Fitting a nanobody to an Actinomycetospora protein

How does a binder grip a surface where greasy side chains lie among glycines and polar groups? Leucine and valine offer nonpolar packing, glycine leaves the backbone accessible, and any polar group that is covered up needs a partner in place of water. This is the problem posed by our site, a patch of strands and loops on a polyketide cyclase/dehydrase/lipid transport protein from Actinomycetospora. All structures and outcomes here are computed, not measured.

The target sequence is: MTADLAGPGQPHPAGWRAHTHVHRFTVAAPRERVWAWLCDPATFTDTQVGPFRVEFLGGGFETGVLTTHHGPLLHLPGVLGEIRDGEYRDLQYLYGAFAVSFRLLRPTRLQFRLNDAADAPAGTAVELQIDAHVRPVFLRPWELAQRLFWRRFETWARRSVEVSRQPT

The starting nanobody is: EVQLAESGGGLVEPGGSLRLSCAASGRTSNILVLGWGRQAPGKQRELVATIHRGGYTMYVDSVKGRFTISRDNAKNTVYLQMNSLKPEDTAVYYCNALELKERGRLEWSWGQGTQVTVSS

The two are predicted to dock like this:
């Protein structure tokens, strides 16, 4: 057994870069409600940011469940790792996961952390981190794509949670 | 702790077949994913195929349609049936496992490897 593989056993390709993107935002809703929404399989299987969809291949949200994200030029199989109820969820992508092209961009991990918002009683601070191996030429496009995608995600989260429109 | 033992490698002519086996022992109830990787001379190690404990499989493009991964849960053994072998498949093949550790931590383990050589 070798301990020199990057991430959760994925080979780090020579000449590629390890990239990390962190996005932070606040939701005007209690942490329990944001957590329930974030961890509900129905949240991601019905509509999220079309035309993408997520499947939980084990029937629920718990450690060890296989997940997949499907979409045009996107296949992100992963396994749910550590879950600390109301606080933290880890998703480790499996080898073969890619966005755009396997030869350009290989996401490796997506983590969510929730805390009570310091400046907003009954609010939730959300922090997410997405890691990837990226061809150097694609670093800037990937970073821009992450900024844009997660801005849309936070709008969607607020609409879903602050107005009680999704899911019960 | 999980221990992995590979077998089944060897020399085969182009177009031939081999079946690799990997026996997992130790705390095998915590294995979520079993699979195979390979490392050719002068190249980095790549994953080849994986199988989740629920049966979901995934393959790299270069082996789709030629290789089949399967597992025998009773024996905690994963197999790689390799058909239509090409010289490009020459590599050391490693078994791997994704293990669930304490507090939900996930960790990959790799075996010692078995040589597969495809040559006339």
């Amino acid at each position: 057994m070798t301990a020199d593989l990057a991430g959760p056993g994925q080979p780090h390709p020579a000449g590629w870069r390890a990239h990390t993107h962190v996005h932070r935002f606040t939701v005007a809703a209690p942490r329990e409600r944001v957590w329930a929404w974030l961890c509900d399989p129905a949240t991601f299987t019905d509509t999220q940011v079309g035309p993408f969809r997520v499947e939980f291949l084990g029937g629920g949200f718990e450690t060890g469940v296989l997940t997949t994200h499907h979409g045009p030029l996107l296949h992100l199989p992963g396994v749910l790792g550590e879950i600390r109820d109301g606080e933290y969820r880890d998703l480790q992508y499996l080898y073969g996961a890619f966005a755009v092209s396997f030869r350009l961009l290989r996401p490796t991990r997506l983590q969510f952390r929730l805390n009570d918002a310091a400046d907003a009683p009954a609010g939730t601070a959300v922090e997410l981190q997405i890691d990837a191996h990226v061809r150097p030429v694609f670093l800037r496009p990937w970073e821009l794509a992450q900024r844009l995608f997660w801005r849309r995600f936070e709008t969607w989260a607020r609409r879903s949670v602050e107005v009680s429109r999704q899911p019960t | 702790e999980v221990q992995l033992a590979e077998s089944g490698g060897g020399l085969v002519e182009p177009g031939g077949s081999l079946r690799l086996s990997c026996a997992a022992s130790g705390r095998t109830s915590n294995i979520l994913v079993l699979g195979w990787g390979r490392q050719a001379p002068g190249k980095q190690r790549e994953l080849v195929a994986t199988i989740h404990r629920g049966g979901y499989t995934m393959y790299v493009d270069s082996v789709k349609g030629r290789f089949t991964i399967s597992r025998d849960n009773a024996k905690n053994t994963v197999y790689l049936q390799m058909n239509s072998l090409k010289p490009e498949d020459t590599a050391v093949y490693y078994c791997n496992a994704l293990e669930l550790k304490e507090r939900g931590r996930l960790e990959w383990s790799w075996g010692q490897g078995t040589q597969v050589t495809v040559s006339s």

Numbering runs sequentially along each chain, without an antibody numbering scheme. Every mutation is in the binder, and each variant is built from and compared with the incumbent, the best design so far.

True or false: R103Y changes predicted binding very little. False; it deteriorates. R103, in CDR3, only grazes the target's E82, and the tyrosine variant cannot be placed reliably on the target. Losing a positive charge near that glutamate may matter, though so faint a contact is thin evidence.

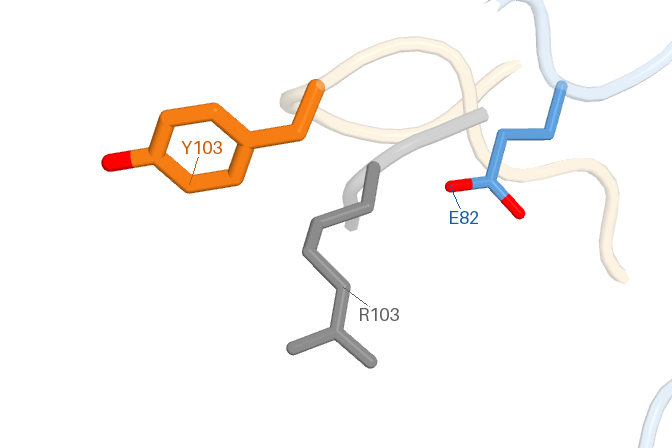
R103Y near target E82, with the old side chain gray, the new one orange and target residues blue, as in all the close-ups. The close-ups each come from a single predicted structure, whose polar contacts are dashed; the text counts only contacts that most of the models share.

Is Y56R a predicted upgrade? No, a downgrade. In CDR2, Y56 rests against the target's L57 and L66. Arginine leaves the binding geometry uncertain, plausibly because a flexible, charged chain covers two leucines less well than an aromatic ring does.

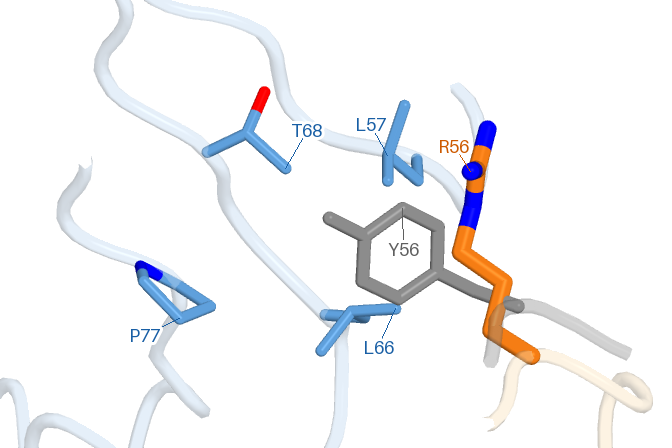
Y56R with target L57, L66, T68 and P77.

Does L32G weaken or strengthen the modelled association? It weakens it greatly. L32, in CDR1, lies against the target's G64, and no dependable pose emerges without it. Glycine removes the side chain that covers this spot and may also loosen the loop.

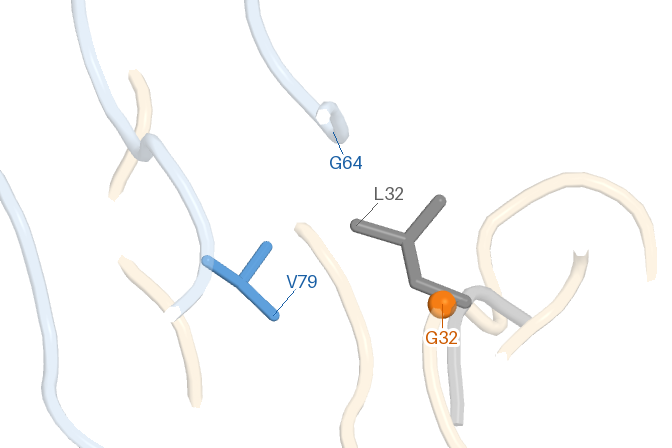
L32G laid onto the earlier design's pose, with target G64 and V79.

Would swapping the incumbent for R103H+L106Q improve predicted binding? No, it is a major setback. Besides removing the arginine near the target's E82, it puts a polar amide where CDR3's L106 nestles against target V79, G81 and Q92. The variant has no reliable pose. Lost nonpolar packing is a reasonable suspect, but the two mutations cannot be separated.

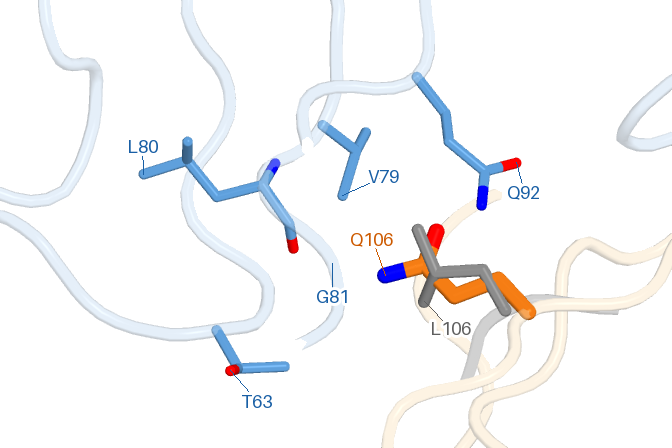
L106Q laid onto the earlier design's pose, with target T63, V79, L80, G81 and Q92.

Is predicted binding increased, decreased or unchanged by H52L? Decreased. H52, in CDR2, both hydrogen-bonds to the backbone of the target's G64 and packs against its L66. Leucine could supply packing but not that bond, which may be why the variant's placement becomes uncertain.

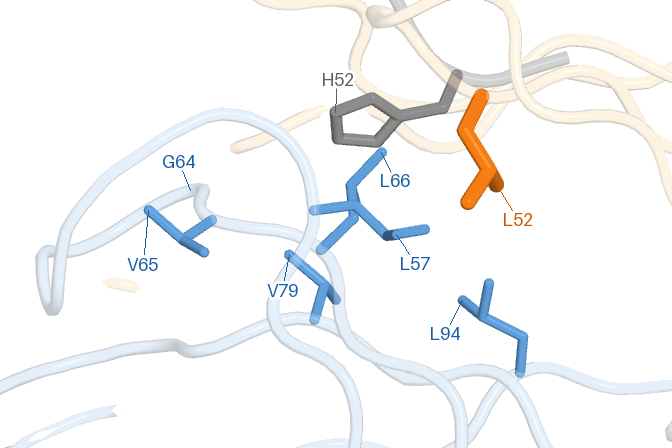
H52L with target L57, G64, V65, L66, V79 and L94.

What would you anticipate from M58I? A predicted improvement. In CDR2, methionine contacts the target's P77, while isoleucine reaches both P77 and H75. Its branched, less flexible side chain may seat more firmly. Elsewhere, binder V33, L47 and W108 gain contacts with target L94, G96 and Y95 respectively, while binder W110 leaves target L5. The M58I variant becomes the incumbent.

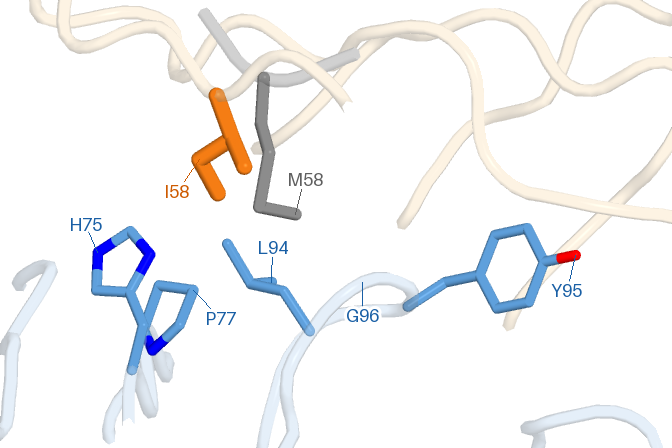
M58I with target H75, P77, L94, Y95 and G96.

True or false: R103V makes little difference to computed binding. False; it worsens. Valine replaces the arginine that brushes the target's E82, and the pose is no longer trustworthy. Since both a large and a small uncharged residue fall short, arginine's charge may contribute more than its slight contact suggests.

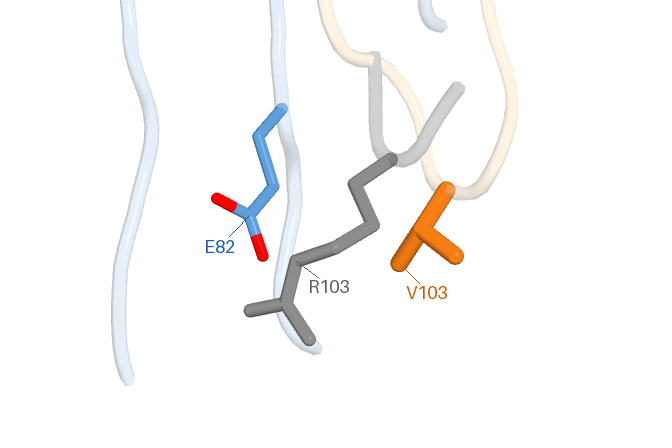
R103V near target E82.

Is R103P an upgrade in the predictions? No, a severe downgrade, with no dependable pose. Proline likewise gives up the charge near the target's E82, and it also restricts the backbone. That could disturb the neighboring binder residue G104, which makes a backbone-to-backbone hydrogen bond with E82.

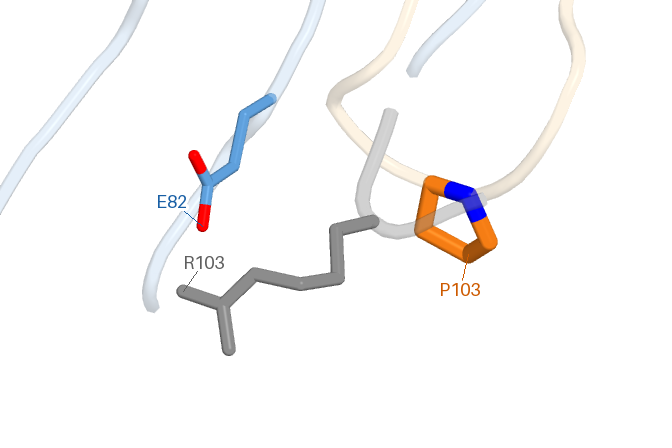
R103P laid onto the earlier design's pose, near target E82.

Does Y56F+L106V strengthen or weaken the predicted association? It weakens it sharply. In the incumbent, Y56 packs against target L57, L66 and T68 and hydrogen-bonds to H75. Phenylalanine lacks its hydroxyl, while valine shortens the side chain facing target V79, G81 and Q92. Either loss could explain why the variant cannot be positioned with confidence.

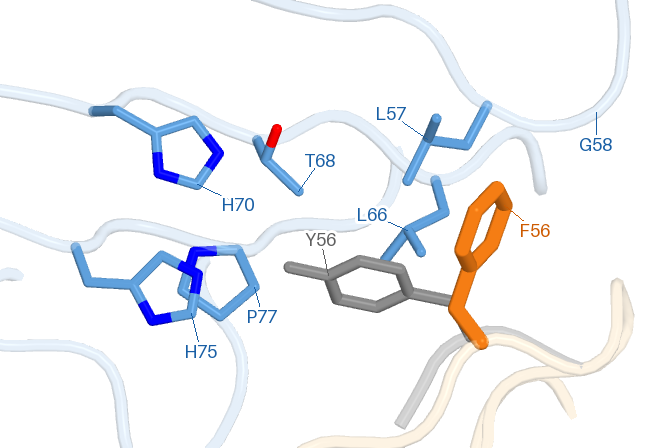
Y56F laid onto the earlier design's pose, with target L57, G58, L66, T68, H70, H75 and P77.

Would R53I+L98I improve on the incumbent? Yes, the prediction is an improvement. Position 53, in CDR2, has no consistent target contact before or after. In CDR3, L98 packs against target V79, whereas I98 only skims V79 and L94.

The pose shifts, however. Binder framework residues Q44 and R45 now meet target R106 and P11 respectively. Binder Y56 trades target L66 and T68 for G58, and binder V33 loses target L94. The mutated residues' own contacts do not explain the gain, and neither can take sole credit. Both are carried forward.

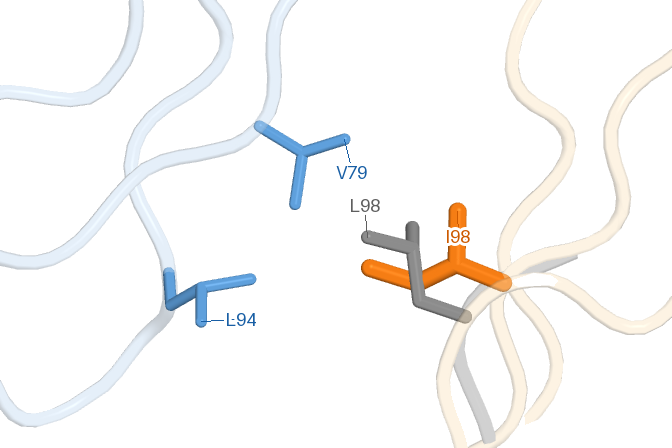
L98I with target V79 and L94.

How would you classify predicted binding after H52F+G104K? Greatly decreased, with no reliable pose. Phenylalanine cannot reproduce H52's hydrogen bond to the target's G64. Lysine might seem a good partner for target E82, but G104 binds that residue through the backbone, and a side chain could crowd the approach. Either mutation may be responsible.

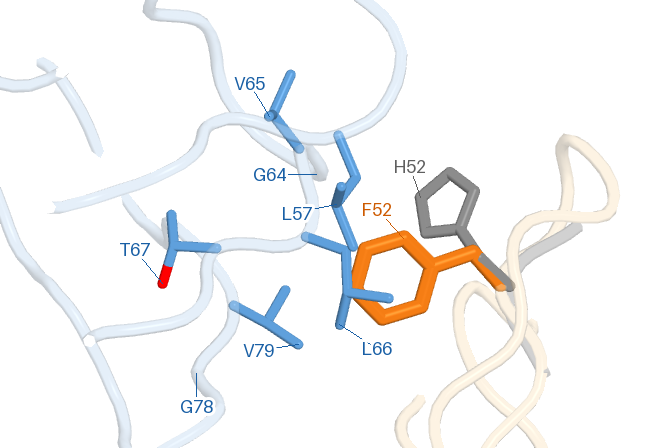
H52F laid onto the earlier design's pose, with target L57, G64, V65, L66, T67, G78 and V79.

If you tried V33I, what outcome would you expect? An improvement in modelled binding. In CDR1, valine scarcely reaches the target's V79, while isoleucine packs against both V79 and L66. The extra carbon appears to fill a nonpolar gap. Although binder Q44 loses target R106 and binder W108 loses target Y93, this variant becomes the incumbent.

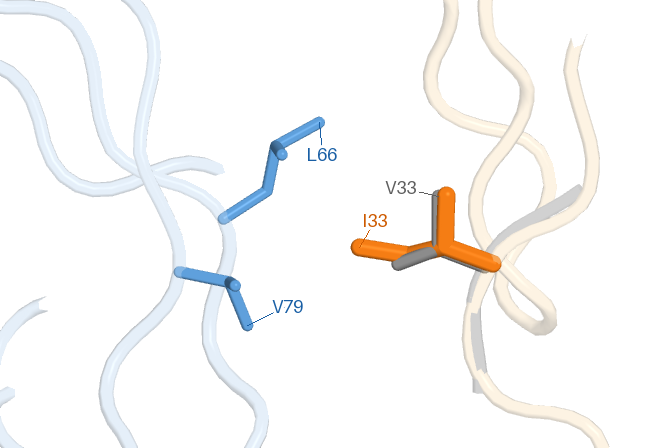
V33I with target L66 and V79.

True or false: H52F+E102G leaves predicted binding about the same. False; it deteriorates badly, and the pose is unresolved. E102, in CDR3, has no lasting target contact, so suspicion falls on losing H52's bond to target G64 and changing its fit against L66. Still, glycine could make CDR3 floppier, and H52F is not tested alone.

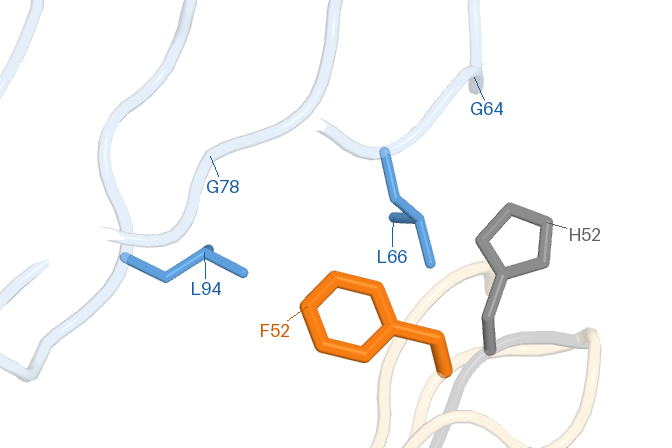
H52F with target G64, L66, G78 and L94.

Is L106Y a computed upgrade? No, a steep downgrade. Leucine fits against target V79, G81 and Q92, whereas the tyrosine variant finds no convincing placement. Its ring is probably too bulky here. Together with the paired glutamine and valine variants, this suggests a pocket selective for both shape and nonpolar character.

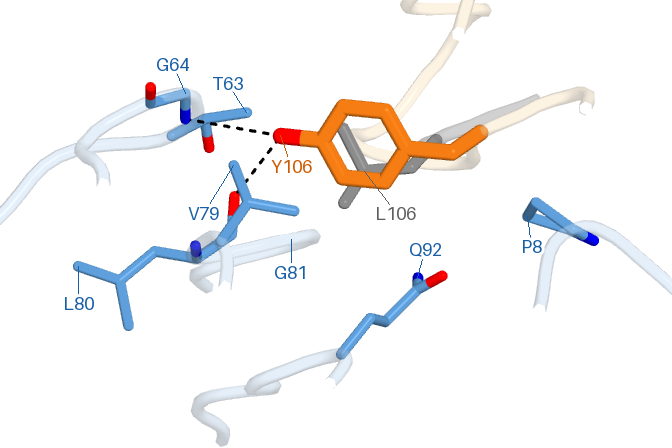
L106Y with target P8, T63, V79, G81 and Q92 among the residues drawn.

Does L32F+I58L weaken or strengthen the expected association? It weakens it greatly. F32 keeps the contact with target G64 and adds V79. But I58 now spans target L57, L66, T68 and P77, and leucine retains only P77. Binder W108 also loses a hydrogen bond to target Q92, and binder R103 comes near the like-charged target R84. Branching at 58 may be important, though this pair cannot establish it.

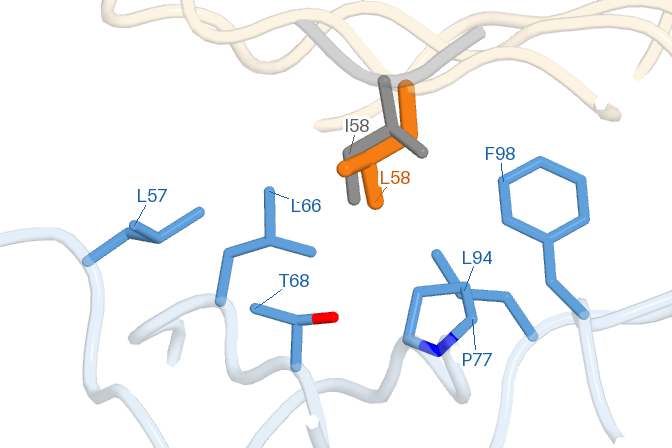
I58L with target L57, L66, T68, P77, L94 and F98.

Would replacing the incumbent with I33V+H52D improve predicted binding? No, it is a large setback. V33 keeps target L66 but loses V79. D52 also touches L66 but loses the hydrogen bond to target G64, and a negative charge beside a leucine is probably costly. Binder W108 loses its bond to target Q92, and new contacts of binder L47 with target P77 and W108 with target Y95 do not compensate. Undoing the earlier gain at 33 likely explains only part of the drop.

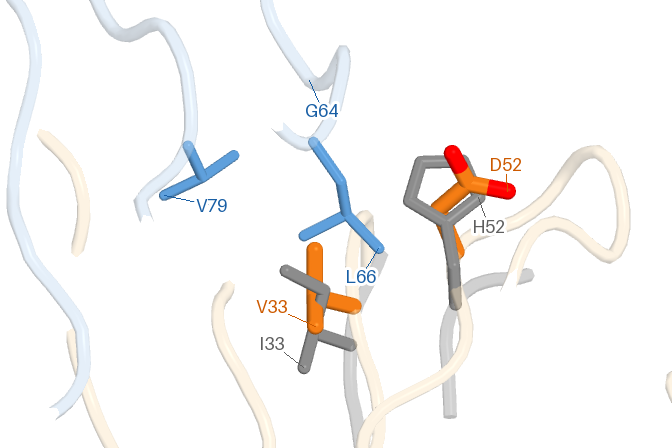
I33V+H52D with target G64, L66 and V79.

The best design overall carries V33I+R53I+M58I+L98I. Its predicted binding is far better than that of the start, with moderate confidence in the modelled interface.

Its sequence is: EVQLAESGGGLVEPGGSLRLSCAASGRTSNILILGWGRQAPGKQRELVATIHIGGYTIYVDSVKGRFTISRDNAKNTVYLQMNSLKPEDTAVYYCNAIELKERGRLEWSWGQGTQVTVSS

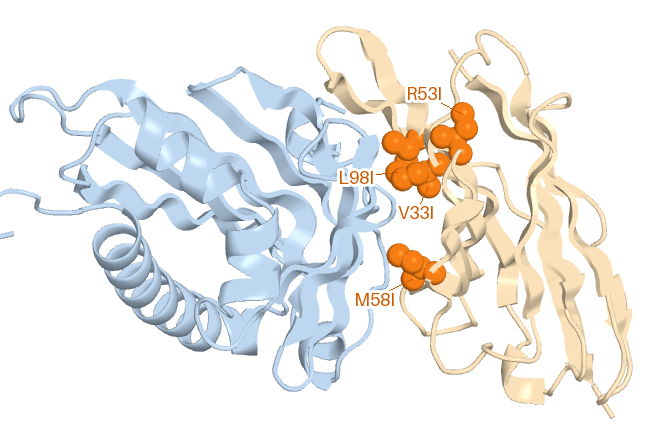
The final complex, with the target pale blue, the binder pale orange and side chains that differ from the start as orange spheres.

For this target, the predictions favor closely fitted nonpolar side chains: isoleucine at binder position 33 against target L66 and V79, isoleucine at 58 against L57, L66, T68 and P77, leucine at 32 over G64, and leucine at 106 against V79, G81 and Q92. The isoleucines at 53 and 98 are supported only as a pair.

Around that packing, they favor binder H52 for its bond to the target's G64 backbone, Y56 against target L57, and R103 and G104 beside target E82. Binder R45, L47, W108 and W110 contact the target's loops around P8 to P11, L94 and Y95, though none is tested by mutation. The predictions argue against charge facing the target's leucines, glycine at 32, added bulk at 106, proline at 103, and any replacement at 52 that gives up the hydrogen bond.